The target was a KTSC domain-containing protein from *Oenococcus oeni*.

Target sequence: MEFRKVMSNNINHVGYDQNTGKLTVIFRDGRVYSYGNIAFKTYYSFINATSIGRYFAIYIKHRPYQRGY

Starting nanobody, numbered sequentially: EVQLLESGGGEVQPGGSLRLSCAASGFTLSNSIMSWYRQAPGKQREWVSIILSPTLDDYAESVKGRFTISRDNAKNTLYLQMSSLRAEDTAVYYCARLRKVSEPEPDEGGSYYWGQGTLVTVKP

All structures and mutational effects described here were computed, and none was measured experimentally.

## Variant 1

The starting nanobody, the first template, received L56→K + K100→S + V101→G. In CDR2, L56 had rested on target F3; in CDR3, K100 had touched target Y69, and V101 target Q66, G68 and Y69.

The combination was predicted to destabilize the complex severely. No reliable binding arrangement emerged, possibly because several nonpolar contacts were weakened at once.

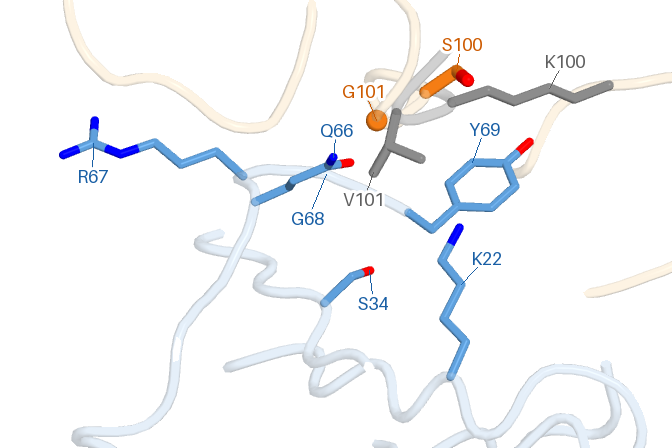
V101→G and K100→S near target Q66, G68 and Y69, with old side chains gray, new ones orange and target residues blue. Here and below, any dashes link polar atoms that lie close in one sampled model; some don't hold up in repeat predictions, and the text doesn't count them.

## Variant 2

Next came I33→F + G110→E + S111→W. I33 in CDR1 had contacted target F3 and Y69, G110 had grazed target R67, and S111 had touched target V32 and hydrogen-bonded to its backbone.

A large destabilization was predicted, and the binder could not be placed with confidence. Two added aromatic side chains may have crowded the interface.

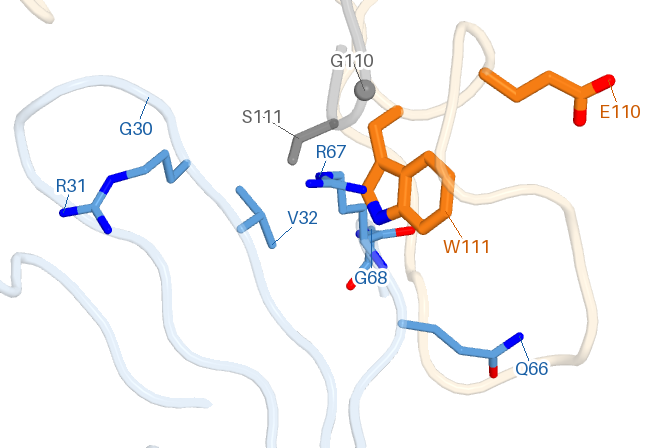
S111→W and G110→E, overlaid on the template's pose, near target R31, V32 and R67.

## Variant 3

L98→P + V101→G + D107→Y altered CDR3. L98 had lain against target V32 and Y69, and V101 against the target's C-terminal loop, while D107 had no lasting contact.

These mutations were predicted to destabilize the complex greatly, leaving its geometry uncertain. Proline and glycine may have disturbed the loop's shape while removing hydrophobic surface.

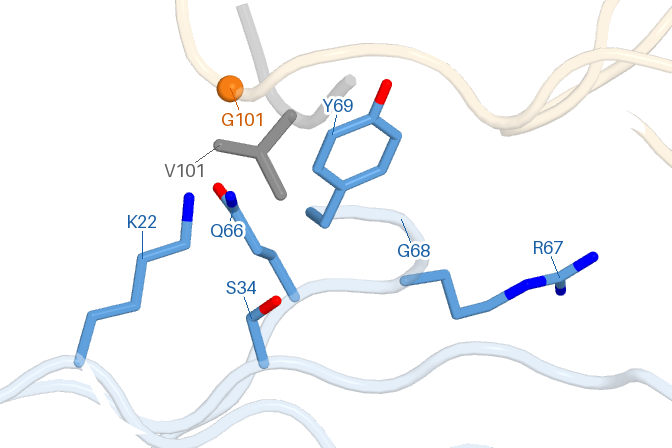
V101→G beside target Q66, G68 and Y69.

## Variant 4

S32→Y + L98→D + G110→Q replaced the leucine facing target V32 and Y69, along with S32 and G110, which had only brushed target Y69 and R67, respectively.

The modelled complex was strongly destabilized, with no dependable pose. Burying a charge at position 98 was a plausible cause, although that mutation was not tested alone.

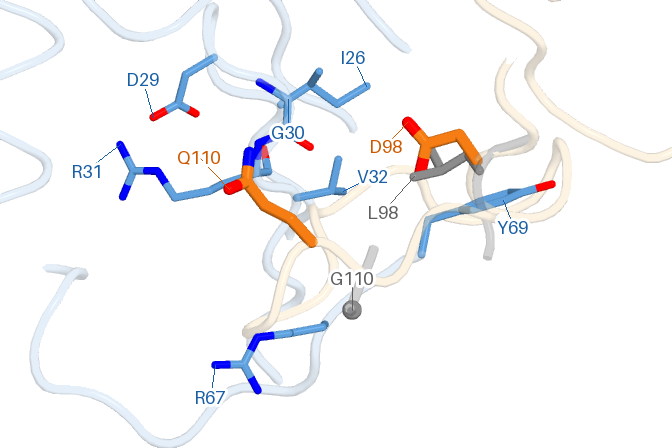
L98→D and G110→Q, overlaid on the template's pose, near target I26, V32, R67 and Y69.

## Variant 5

L98→F exchanged the same leucine, beside target V32 and Y69, for an aromatic residue.

This was predicted to destabilize the complex. F98 kept both contacts and also reached target I26, so the contacts did not explain the loss.

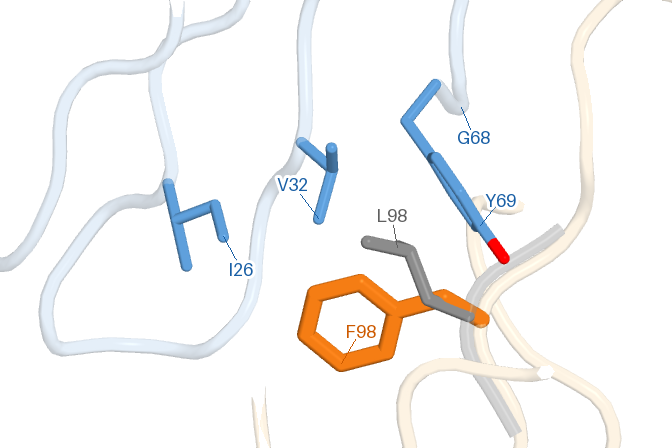
L98→F among target I26, V32 and Y69.

## Variant 6

Y112→L changed a CDR3 tyrosine that had leaned on target G30 and V32.

The mutation was predicted to stabilize the complex, and this variant became the template. L112 touched only target G30, but binder I33 gained a backbone hydrogen bond to target Y69, L98 reached target I26, and S111 met target R31. The smaller side chain may have let its neighbors settle closer.

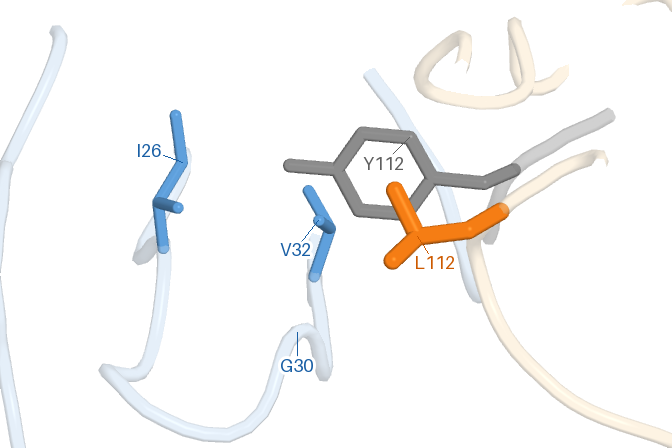
Y112→L near target I26, G30 and V32.

## Variant 7

K100→R swapped one long, positive side chain for another against target Y69.

Predicted stability was essentially unchanged, and the template was retained. R100 kept the contact and added a hydrogen bond to target Y69, which perhaps merely replaced one with water.

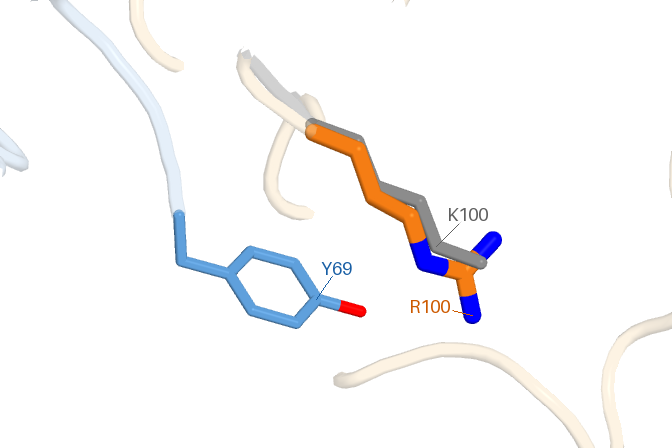
K100→R beside target Y69.

## Variant 8

S111→D put a negative charge where serine had touched target R31 and V32 and hydrogen-bonded to the V32 backbone.

The computed complex was stabilized, making this the new template. D111 preserved those interactions and formed a salt bridge with target R67. Adding a complementary charge without sacrificing the hydrogen bond probably accounted for the gain.

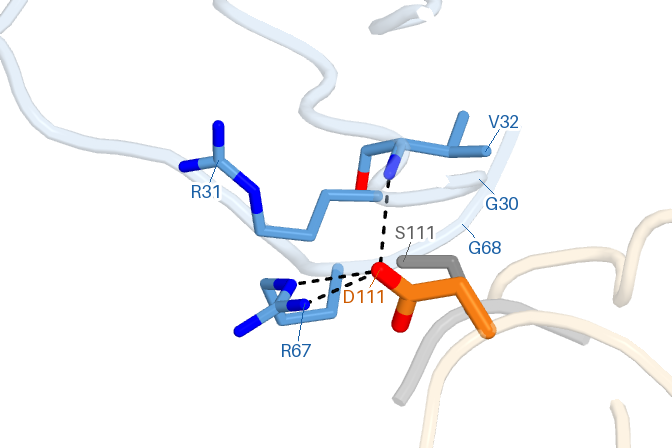
S111→D near target R31, V32 and R67.

## Variant 9

In L98→A + K100→R + L112→Y, the outgoing L98 had contacted target I26, V32 and Y69, K100 target Y69, and L112 target G30.

Severe destabilization was predicted. A98 and R100 touched only target Y69, and binder W47 lost target N12 and H13, although Y112 contacted target G30 and V32 and hydrogen-bonded to the G30 backbone. Since K100→R alone had been neutral, a cavity at 98 and the returning tyrosine were the likelier causes.

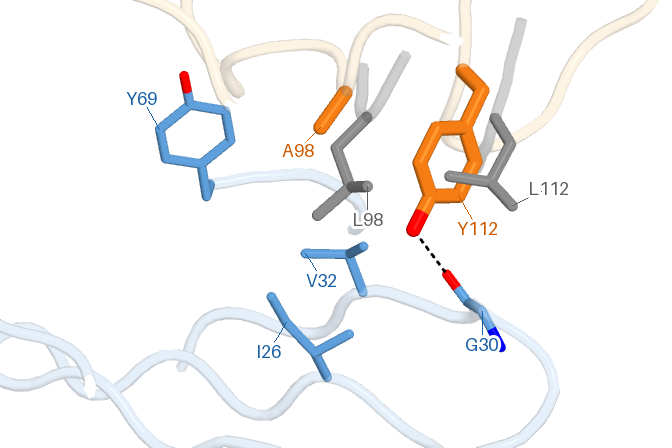
L98→A and L112→Y near target I26, G30, V32 and Y69.

## Variant 10

I50→T + K100→R + E108→G spanned two loops. I50 in CDR2 had scarcely reached target H13, K100 had rested on target Y69, and E108 had no persistent partner.

Together they were predicted to stabilize the complex, and all three entered the template. T50 settled against target H13, R100 stayed on target Y69, and G108 made no regular contact. In the binder's framework, Y37 gained target D29, and W47 traded target H13 for R28. A small polar residue may have suited the histidine better, but neither T50 nor G108 was tested alone.

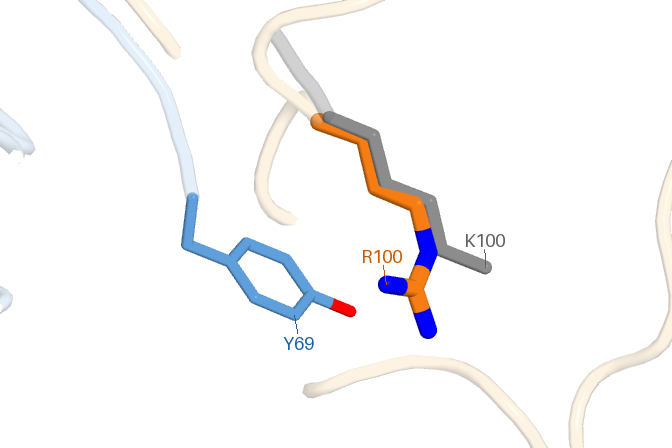
K100→R next to target Y69.

## Variant 11

R100→I replaced the arginine lying against target Y69 with a branched hydrophobic residue.

This was predicted to destabilize the complex sharply, and no trustworthy pose resulted. The position apparently needed the reach or positive charge shared by lysine and arginine.

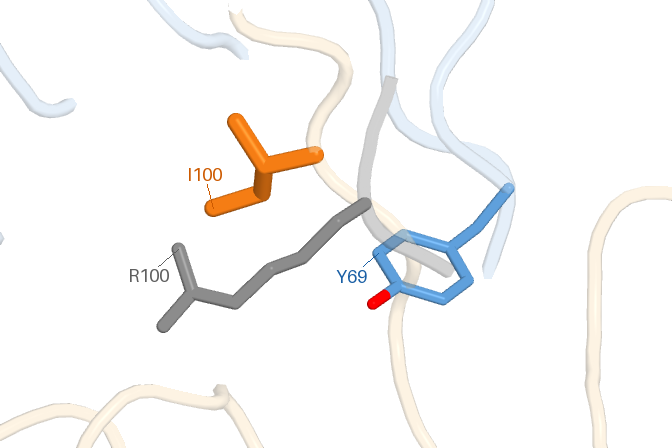
R100→I beside target Y69.

## Variant 12

D57→T changed a CDR2 residue whose backbone had hydrogen-bonded to target K5.

The complex was predicted to be about as stable as before, so the template kept D57. T57 had no consistent target contact, suggesting that the bond contributed little.

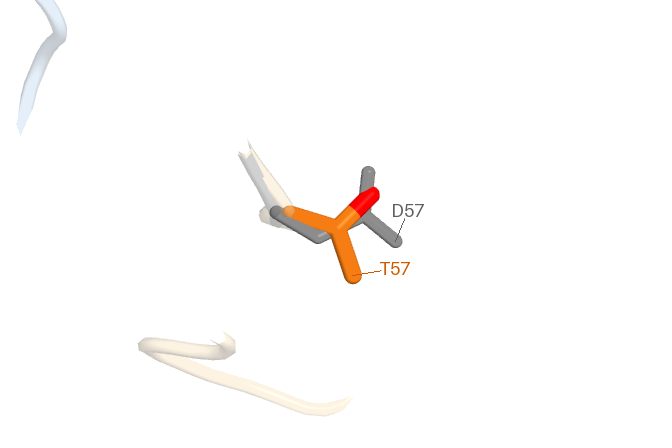
D57→T, with no target residue close enough to show.

## Variant 13

L56→V + D58→E + R99→Q changed three interface residues. L56 had touched target F3 and K5, and D58 had formed a salt bridge with target K5 and a hydrogen bond to target H13. R99 had shared a backbone-to-backbone hydrogen bond with target Y69.

The prediction was a large destabilization, without a well-defined binding mode. Shortening residue 56 and lengthening residue 58 may have spoiled a close fit, though R99→Q could also have contributed.

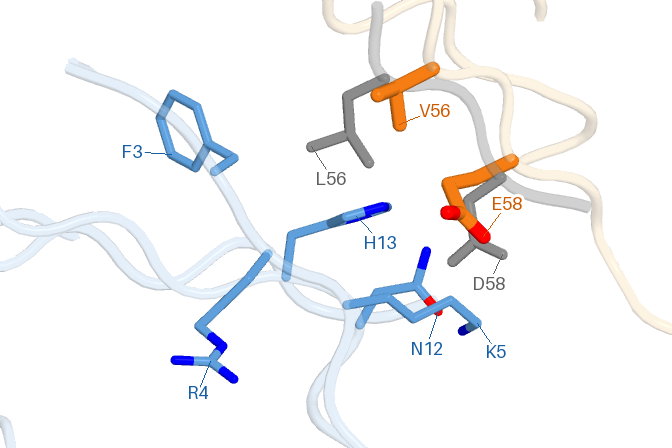
D58→E and L56→V near target F3, K5 and H13.

## Variant 14

T50→I + L98→I + D111→S combined two reversions with a leucine isomer. T50 had contacted target H13, L98 target I26, V32 and Y69, and D111 target R31, V32 and R67.

The set was predicted to destabilize the complex. I98 kept the same partners, but I50 only skimmed target H13 and I26, and S111 lacked the salt bridge. Among other shifts, binder I33 and Y37 lost hydrogen bonds to target Y69 and R28, respectively. Given variant 8, the missing salt bridge probably explained part of the decline.

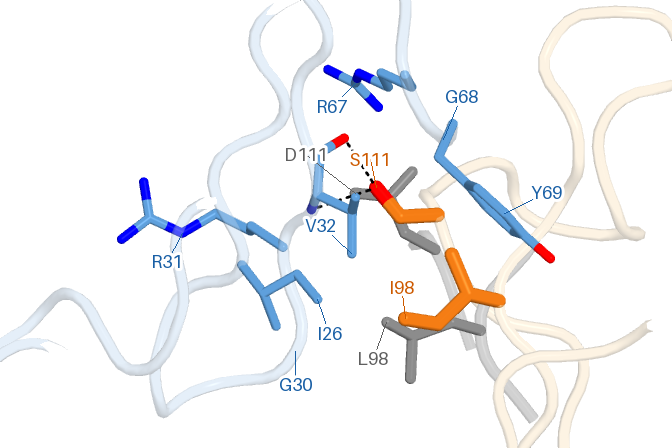
D111→S and L98→I near target I26, V32, R67 and Y69.

## Variant 15

D111→P substituted proline for the aspartate bonded to target R67 and the V32 backbone.

The predicted complex was greatly destabilized. P111 made no sustained target contact, probably because proline could supply neither polar interaction and also constrained the loop.

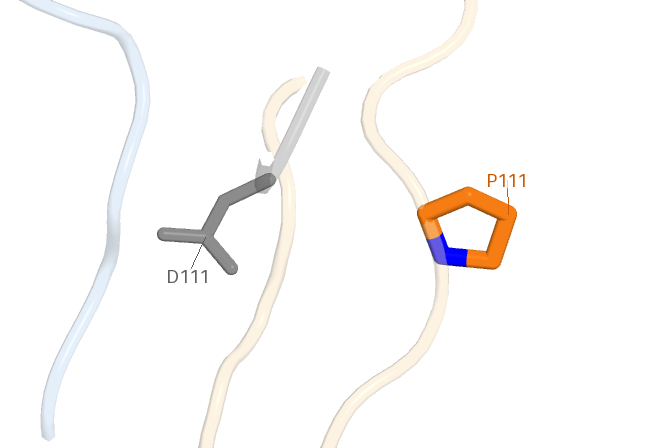
D111→P, with the template overlaid on the new pose and no target residue near enough to draw.

## Variant 16

R100→F placed an aromatic ring where arginine had met target Y69.

Strong destabilization was predicted, with the binder's placement unresolved. As with isoleucine, hydrophobic bulk seemed a poor substitute for a flexible, positive side chain.

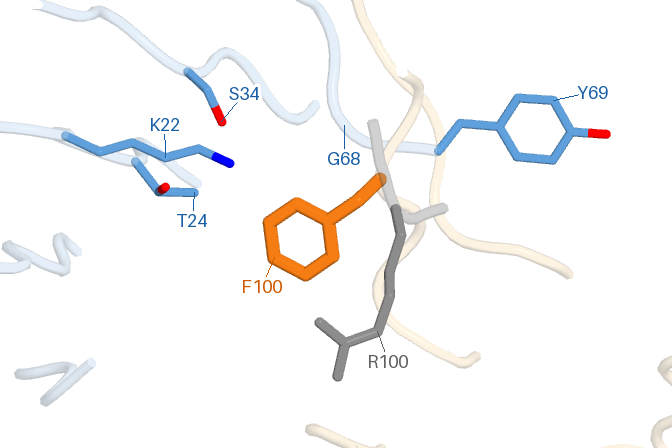
R100→F near target S34, G68 and Y69.

## Variant 17

L98→F was applied to the current template, in which leucine touched target I26, V32 and Y69.

Predicted stability hardly moved, and L98 was retained. F98 kept those contacts and added target G30. The contrast with variant 5 suggested that tolerance of the ring depended on the surrounding residues, perhaps including the smaller L112.

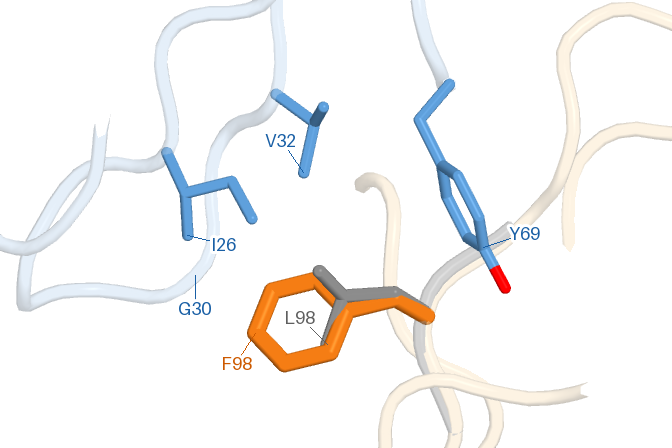
L98→F among target I26, G30, V32 and Y69.

## The resulting design

The best design was variant 10, carrying I50→T + K100→R + E108→G + S111→D + Y112→L. Its complex was predicted to be far more stable than the starting one, with a confidently modelled interface.

Final sequence: EVQLLESGGGEVQPGGSLRLSCAASGFTLSNSIMSWYRQAPGKQREWVSTILSPTLDDYAESVKGRFTISRDNAKNTLYLQMSSLRAEDTAVYYCARLRRVSEPEPDGGGDLYWGQGTLVTVKP

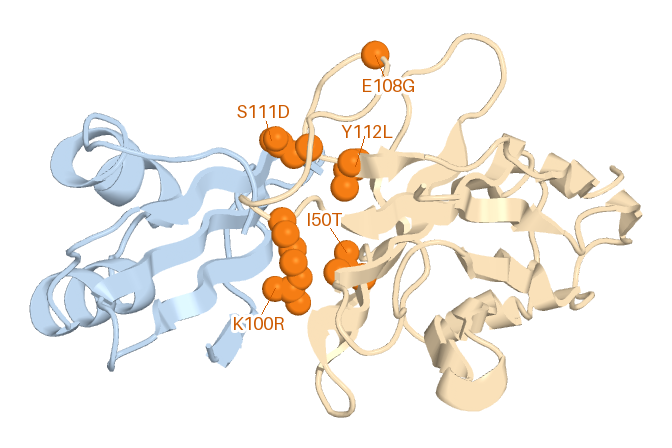
The final complex, with the target pale blue, the binder pale orange and side chains differing from the start as orange spheres.

The predictions favored a CDR3 fitted against target I26, V32 and the C-terminal loop. This meant leucine at binder position 98, lysine or arginine at 100 against target Y69, aspartate at 111 to pair with target R67, and leucine rather than tyrosine at 112. Support came only from combined mutations for hydrophobic I33, L56 and V101, and for T50 and D58 beside target H13, with D58 also pairing with target K5. Binder Y37, W47 and L52 made contacts but were never varied.

The predictions disfavored isoleucine or phenylalanine at 100 and proline at 111, while phenylalanine at 98 was neutral at best. They also went against combinations that put alanine, aspartate or proline at 98, glycine at 101, or large aromatics at 33 and 111.